# Mutating a nanobody against a SpoIIAA-like protein

The target, a SpoIIAA-like protein from Kordiimonas: MAIDLTWMDDCVEVHVDGDFPNQMVAMNKAITGDPRHKKISRMLINALDADHFYADDHLVGTMAEMDVMAYDGAPRMRLAVVTDNPKMAGIVQTYAAHYESLKPGAVVSKVFDNLAEARVWLRT

The starting binder, a nanobody numbered sequentially along its chain: QVQLQESGGGSVQAGGSLKLSCAASGRTSIGDGVGWFRQAPGQDREFVATILWKGSTFYADSVKGRFTISRDNAKNTGYLQMNSLKPEDTAVYYCAAASQRYRGFFGLFEYWGQGTQVTVSS

Backbone model:
Amino acid sequence: MAIDLTWMDDCVEVHVDGDFPNQMVAMNKAITGDPRHKKISRMLINALDADHFYADDHLVGTMAEMDVMAYDGAPRMRLAVVTDNPKMAGIVQTYAAHYESLKPGAVVSKVFDNLAEARVWLRT
Amino acid sequence: QVQLQESGGGSVQAGGSLKLSCAASGRTSIGDGVGWFRQAPGQDREFVATILWKGSTFYADSVKGRFTISRDNAKNTGYLQMNSLKPEDTAVYYCAAASQRYRGFFGLFEYWGQGTQVTVSS
Repeated sequence: MAIDLTWMDDCVEVHVDGDFPNQMVAMNKAITGDPRHKKISRMLINALDADHFYADDHLVGTMAEMDVMAYDGAPRMRLAVVTDNPKMAGIVQTYAAHYESLKPGAVVSKVFDNLAEARVWLRT
Repeated sequence: QVQLQESGGGSVQAGGSLKLSCAASGRTSIGDGVGWFRQAPGQDREFVATILWKGSTFYADSVKGRFTISRDNAKNTGYLQMNSLKPEDTAVYYCAAASQRYRGFFGLFEYWGQGTQVTVSS
């Protein structure tokens, strides 16, 4: 199973084609192990091809708490998540709300249904 | 090489109780968090409960008030106390151990056990 990451300046793009969110464990591990991760301030998660979906509101609270702890001292982040699945979009928005509650202003996030709009937004 | 091992599964009548254990070994630690998931035949894997490093707990609505997650860091072991069991709790239960060392989003559980069967008869 290949890790599908694309690095561009201060942005990393992640392509999920399997079990979201579990596939993100491998992606985050690969990102952390690459020295470029220290300078990223933008991330795109392309979840258009994701096929498993088991997250709920309680699990996303857990994810947000763990992720807040992992971002000690990191630059402010812009996060775009691309999905055409309305349930997945709702879960992402719930995650973002939990994250904002725990660490206000650390991550600015938005959900999109196409890659082009997401990439434009990440540059702003 | 199994890093997490579940035990305590079995068969019980509705209304009964079971306590599952998740023993971590080797380099695997439950100190960053432990979670329980379950999967019934023909169903997607479903979140049950988690306890994080500071003691924060989260439960699925379907088990809240009936199940209690805990851990013993000295024994590197997580637990799931399951009370007032119902036939719909029948599933293979998996434990998972969190890692908070990776910079990113949505990733939570790095290590998974092989599962233990829980069967609740009506």

All structures and binding outcomes here are predictions, with no measurements behind them.

Trial 1. Predicted binding verdict, p.Trp53Arg in the binder's CDR2: improved. Both side chains rest against Met69 on a target helix, arginine presumably using its hydrocarbon stem. Elsewhere, binder Leu52 reaches target Met69, and binder Thr50 and Tyr102 gain hydrogen bonds to target Thr62 and Asp67, respectively, while a few packing contacts lapse. The benefit may lie in these adjustments, since position 53 keeps the same partner. The mutation is carried forward.

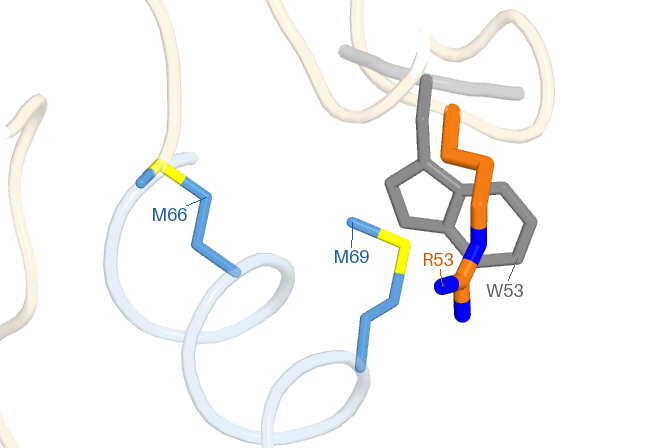
The p.Trp53Arg site beside target Met66 and Met69, with the old side chain gray, the new one orange and target residues blue. These views use one predicted model apiece and draw its polar contacts as dashes; the discussion ignores those that don't recur across predictions.

Trial 2. Swapped into the running best, p.Phe58His, p.Gly104Arg and p.Phe105Asn severely impair predicted binding. In CDR2, Phe58 normally lies against target Gly61 and Thr62. In CDR3, Gly104 skims the surface, while Phe105 sits among target Met43, Met77, Leu79 and Tyr95. The variant cannot be placed reliably on the target. A polar asparagine in that hydrophobic pocket is one plausible cause, and crowding by the new arginine is another. The running best stands.

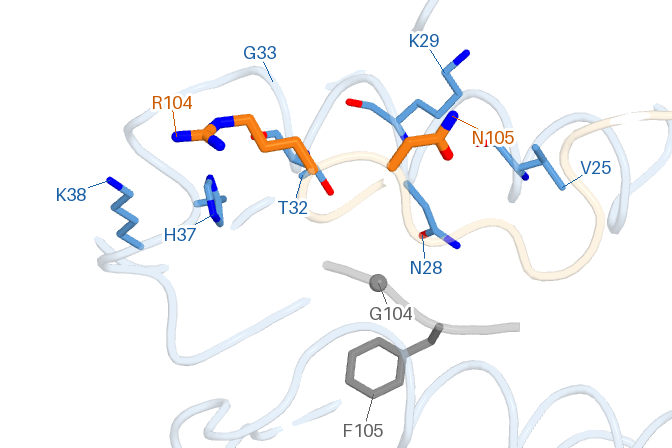
The p.Phe105Asn and p.Gly104Arg mutations overlaid on the earlier pose, with target Asn28, Lys29 and Thr32.

Trial 3. Put simply, p.Arg53Trp, p.Gln100Gly and p.Arg103Leu are expected to make this binder stick far less tightly. The first mutation undoes trial 1, and the second removes a CDR3 side chain that only grazes target Ala70. The third replaces an arginine that lies against target His37 and Tyr71 and makes a backbone hydrogen bond to target Thr32. No dependable complex emerges, so the blame cannot be apportioned. None is kept.

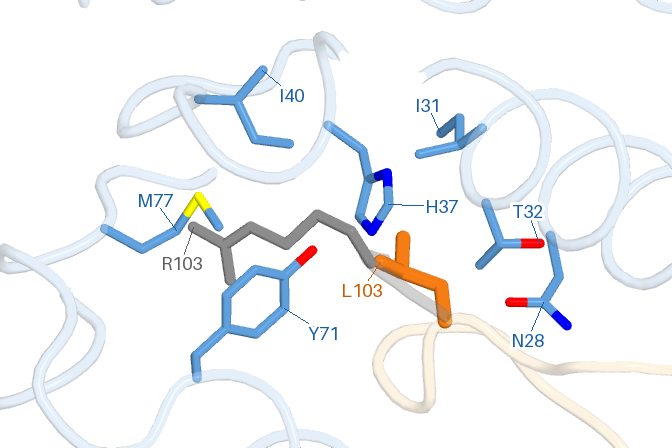
The p.Arg103Leu site with target Thr32, His37 and Tyr71.

Trial 4. p.Tyr59Ile with p.Tyr102Ala: a better binder, by prediction. CDR2 position 59 only brushes target His58 with either side chain. In CDR3, Tyr102 contacts target Asn28, Asp67 and Ala70, whereas alanine settles against target Thr32 and hydrogen-bonds to it through the backbone. Target Asp67 loses its hydrogen bond to the tyrosine but gains a salt bridge with binder Arg101. Removing the ring may let the loop seat better, although neither mutation is tested alone. Both are carried forward.

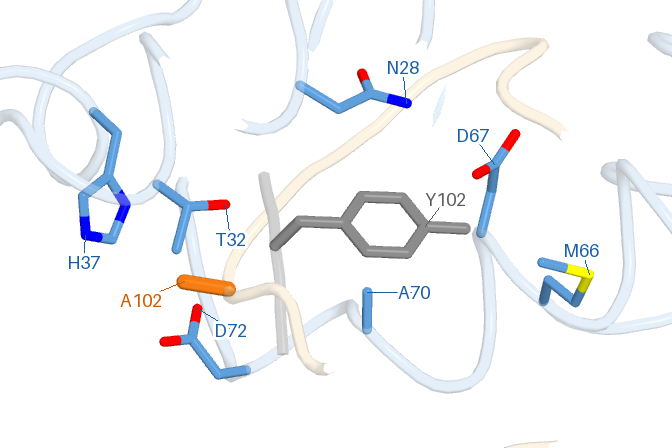
The p.Tyr102Ala site with target Asn28, Thr32, Asp67 and Ala70.

Trial 5. The p.Phe105Pro variant's predicted affinity sinks below that of the running best. Proline preserves this CDR3 position's backbone hydrogen bond to target Asn28 and still touches target Met43 and Leu79, but it no longer reaches the target's Met77, Tyr95, Tyr99 or Val107. The salt bridge from binder Arg101 also disappears. The small ring probably underfills the pocket, and phenylalanine stays.

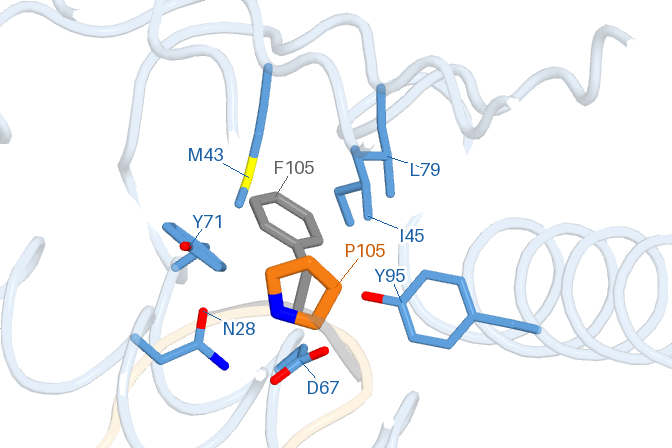
The p.Phe105Pro site with target Asn28, Met43, Leu79 and Tyr95.

Trial 6. Predicted binding verdict, p.Ile59Thr and p.Arg103Asn in the binder: greatly worsened. Binder Ile59 has little contact to lose, but Arg103 in CDR3 now leans on target Ala74 and hydrogen-bonds to the backbone of target Pro75. Asparagine may be too short to reach this loop, though the variant yields no trustworthy pose in which to check. Both mutations are dropped.

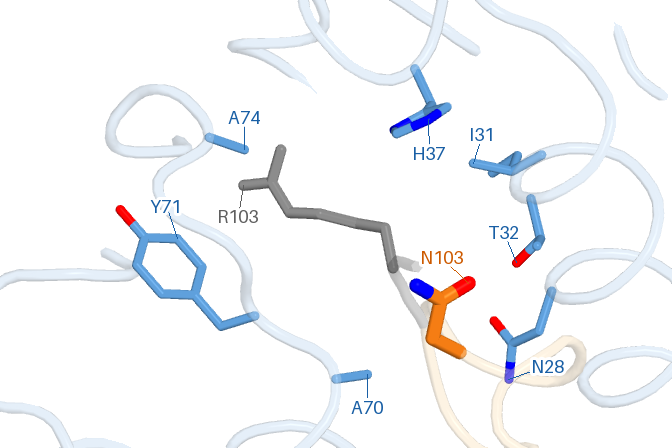
The p.Arg103Asn mutation overlaid on the earlier pose, with target Thr32, Tyr71 and Ala74.

Trial 7. Swapped into the running best, p.Phe58Arg, p.Gly107Leu and p.Leu108Phe boost modelled binding. In CDR2, Arg58 keeps the packing against target His58, Gly61 and Thr62 and adds a salt bridge to target Glu65. In CDR3, Leu107 replaces glycine's glancing contacts with packing on target Met66 and a backbone hydrogen bond to target Asp67, which loses its salt bridge to binder Arg101. Binder Phe108 retains the target's Pro21, Leu59 and Met63 and extends to its Asn22 and Val25. Charge pairing and fuller hydrophobic coverage could both contribute, and all three mutations are carried forward.

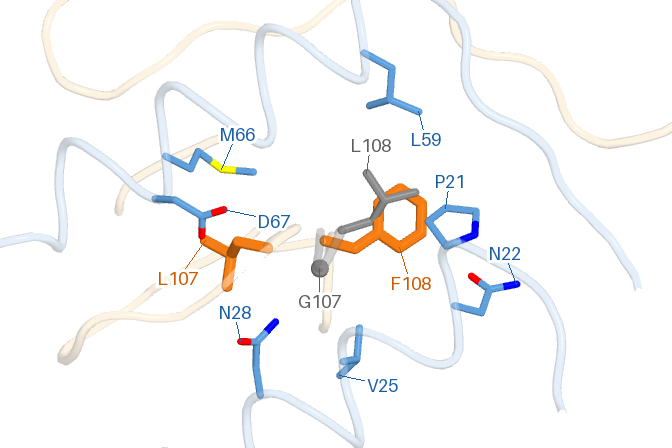
The p.Leu108Phe and p.Gly107Leu sites with target Pro21, Asn22, Val25, Met66 and Asp67.

Trial 8. Put simply, p.Phe105Asp is predicted to make this binder stick far less tightly. The CDR3 phenylalanine lies against target Met43, Met77 and Val107, and replacing it alone is enough to leave the binder without a credible pose. Burying a carboxylate among nonpolar side chains is costly, which may explain why aspartate fares worse than proline did. The running best is unchanged.

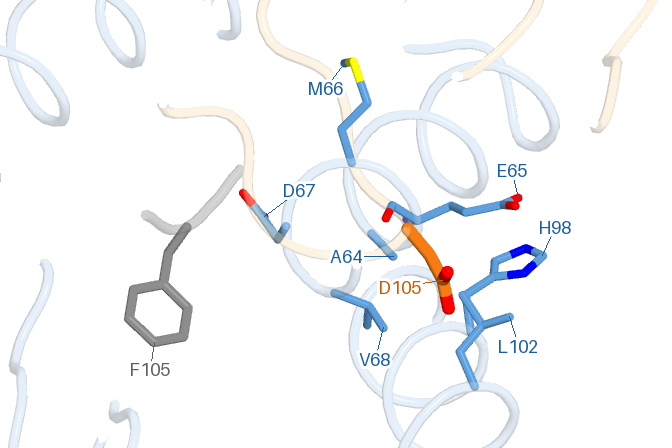
The p.Phe105Asp mutation overlaid on the earlier pose, with target Glu65, Met66, Asp67 and His98.

Trial 9. p.Arg53Tyr: a worse binder, as computed. Tyrosine touches target Met69 just as arginine does, and binder Asp44 even gains a hydrogen bond to target His52. The contacts do not explain the decline. Arginine, now favored over two aromatic residues at this CDR2 position, stays.

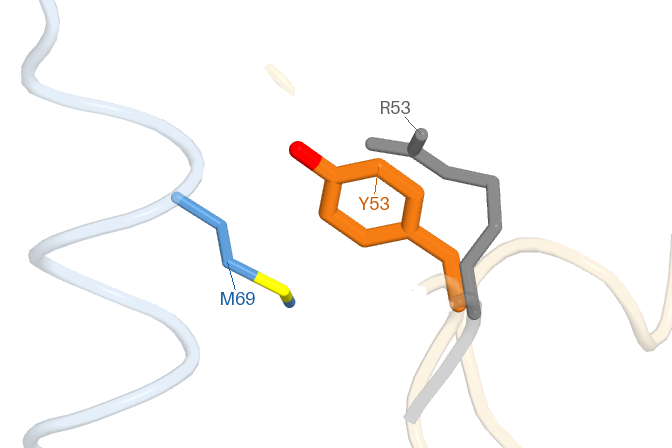
The p.Arg53Tyr site with target Met69.

Trial 10. With p.Asp32Ile, p.Phe105Leu and p.Phe109Leu, expected affinity falls far below that of the running best. Asp32 in CDR1 scarcely meets target Met69, while in CDR3 Phe105 occupies its pocket and Phe109 covers target Met66. The variant's placement is uncertain. Leucine keeps both CDR3 positions hydrophobic, so ring size or shape may matter, although an effect of the CDR1 mutation cannot be excluded. All three are discarded.

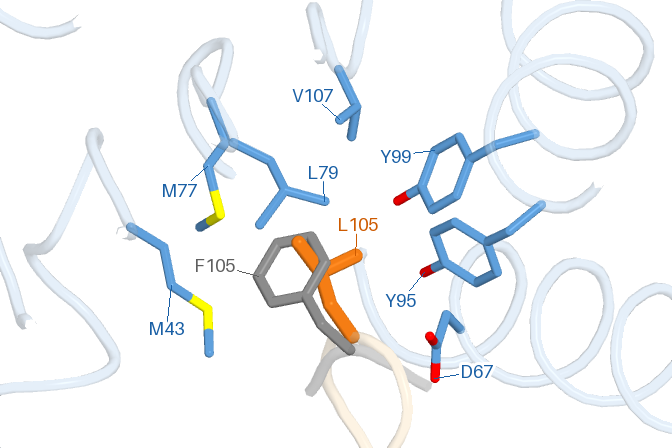
The p.Phe105Leu site with target Met43, Met77, Leu79 and Tyr95.

Trial 11. Predicted binding verdict, p.Phe106Ile and p.Phe109Pro in the binder's CDR3: much worse. Phe106 normally nestles among target Phe20, Met24, Ile45, Met63, Val92 and Tyr95, with backbone hydrogen bonds to target Asp67 and Tyr95. Isoleucine may fill this space poorly, while proline removes the ring on target Met66 and could distort the loop. No reliable pose is available to support either idea, and neither mutation is kept.

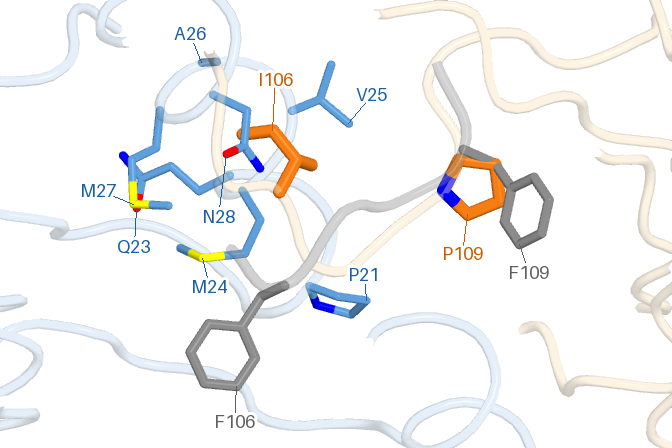
The p.Phe106Ile and p.Phe109Pro mutations overlaid on the earlier pose, with target Pro21, Met24, Val25 and Asn28.

Trial 12. Swapped into the running best, p.Phe105Trp, p.Phe106Trp and p.Glu110Tyr sharply impair computed binding. Tryptophan keeps both CDR3 pocket residues aromatic but may be too bulky for the space. Tyrosine, meanwhile, lacks the charge with which binder Glu110 forms a salt bridge to target Lys29. These effects cannot be separated, and the variant, which finds no convincing pose, is set aside.

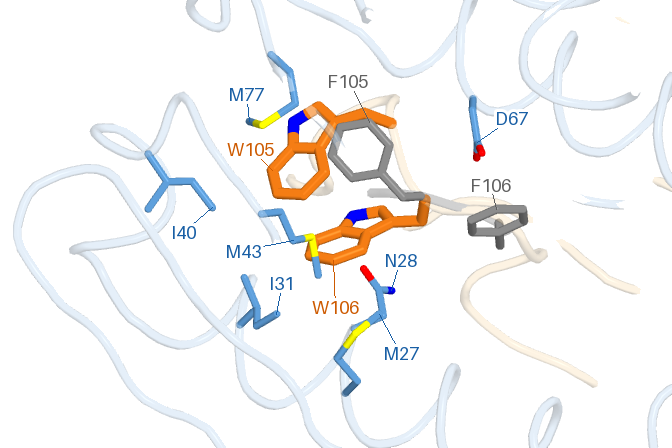
The p.Phe106Trp and p.Phe105Trp sites with target Met27, Asn28, Met43 and Met77.

Trial 13. Put simply, p.Gly55Asp, p.Ile59Tyr and p.Gln100Leu are expected to make this binder stick more tightly. In CDR2, position 55 has no lasting target contact before or after, and the restored Tyr59 only grazes target His58. In CDR3, Leu100 trades glutamine's contact with target Ala70 for target Met66 and Met69, a good chemical match for leucine. It is a plausible source of the gain, but is not isolated. Framework Asp44 also packs against target His52 and hydrogen-bonds to it, though that bond accompanied a decline in trial 9. All three mutations are carried forward.

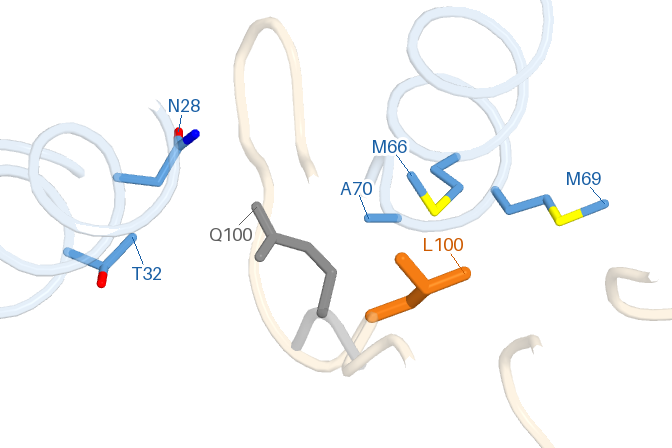
The p.Gln100Leu site with target Met66, Met69 and Ala70.

Trial 14. p.Ala98Leu, p.Arg103Val and p.Phe109His: a far worse binder, by prediction. Of these CDR3 residues, Ala98 hardly reaches target Met66, Phe109 covers target Thr62 and Met66, and Arg103 lies along target Tyr71 and Ala74 while hydrogen-bonding to the backbone of target Ile40. Valine's side chain cannot make that bond, histidine is more polar than phenylalanine, and leucine may crowd the loop's base. Any of these could explain why no clear pose emerges. The running best stands.

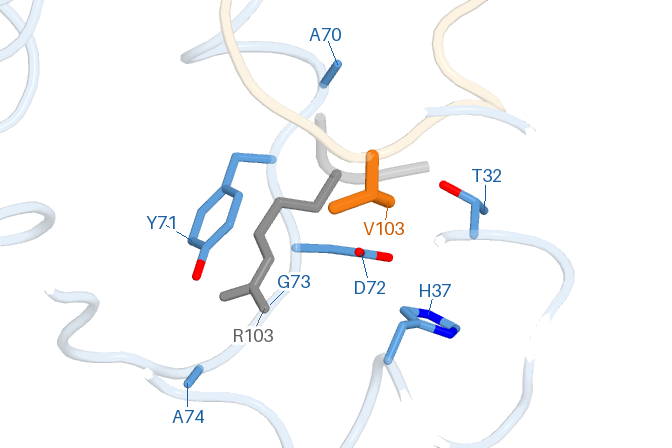
The p.Arg103Val site with target His37, Tyr71 and Ala74.

Trial 15. With p.Phe105Met, p.Leu107Ile and p.Phe108Arg, predicted affinity sinks far below that of the running best. Within CDR3, methionine replaces the ring against target Met43 and Met77, and isoleucine reshapes the side chain beside target Asn28, Met66 and Asp67. Arginine brings a charge to the largely nonpolar patch around target Pro21, Val25, Leu59 and Met63. Each could disturb the fit, but the complex is too uncertain to show how. None is kept.

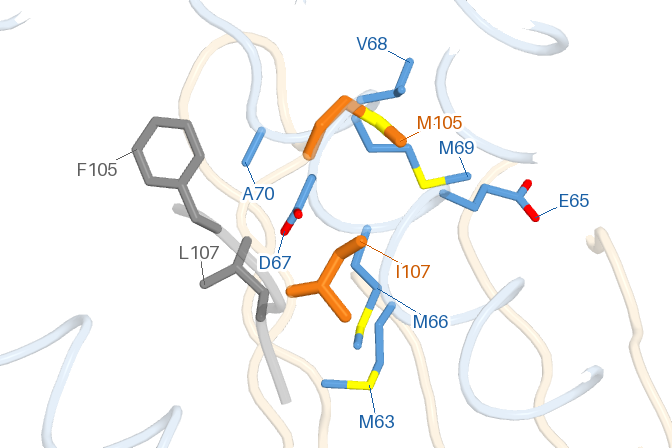
The p.Leu107Ile and p.Phe105Met mutations overlaid on the earlier pose, with target Met63, Met66 and Asp67.

The best design overall comes from trial 13. It has a confidently modelled interface and is predicted to bind far better than the starting nanobody. It carries p.Trp53Arg, p.Gly55Asp, p.Phe58Arg, p.Gln100Leu, p.Tyr102Ala, p.Gly107Leu and p.Leu108Phe.

Its sequence: QVQLQESGGGSVQAGGSLKLSCAASGRTSIGDGVGWFRQAPGQDREFVATILRKDSTRYADSVKGRFTISRDNAKNTGYLQMNSLKPEDTAVYYCAAASLRARGFFLFFEYWGQGTQVTVSS

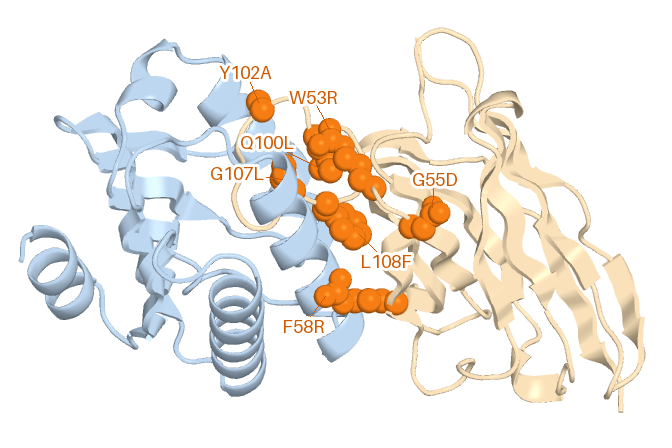
The whole final complex, with the target pale blue, the binder pale orange and the side chains that differ from the start as orange spheres.

Against this target, the predictions favor a hydrophobic CDR3. Phenylalanines at binder positions 105 and 106 reach in to the target's strand residues Met43, Ile45 and Met77, with the most direct evidence for Phe105. Around them, binder Leu100, Leu107, Phe108 and Phe109 cover the methionine-rich helices, and a small residue serves at 102, although these choices were tested only in combination.

The favored polar contacts pair binder Arg58 with target Glu65, binder Glu110 with target Lys29, and binder Arg103 with the backbone of a target loop. In CDR2, Thr50 and Ser56 hydrogen-bond to target Thr62 and Glu65, and Leu52 packs along the same helix. The predictions argue against proline or aspartate at binder position 105, and against tryptophan or tyrosine in place of Arg53. They also disfavor every combination tried that replaces binder Arg103, Phe105, Phe106, Phe109 or Glu110, even with another hydrophobic side chain in place of a phenylalanine.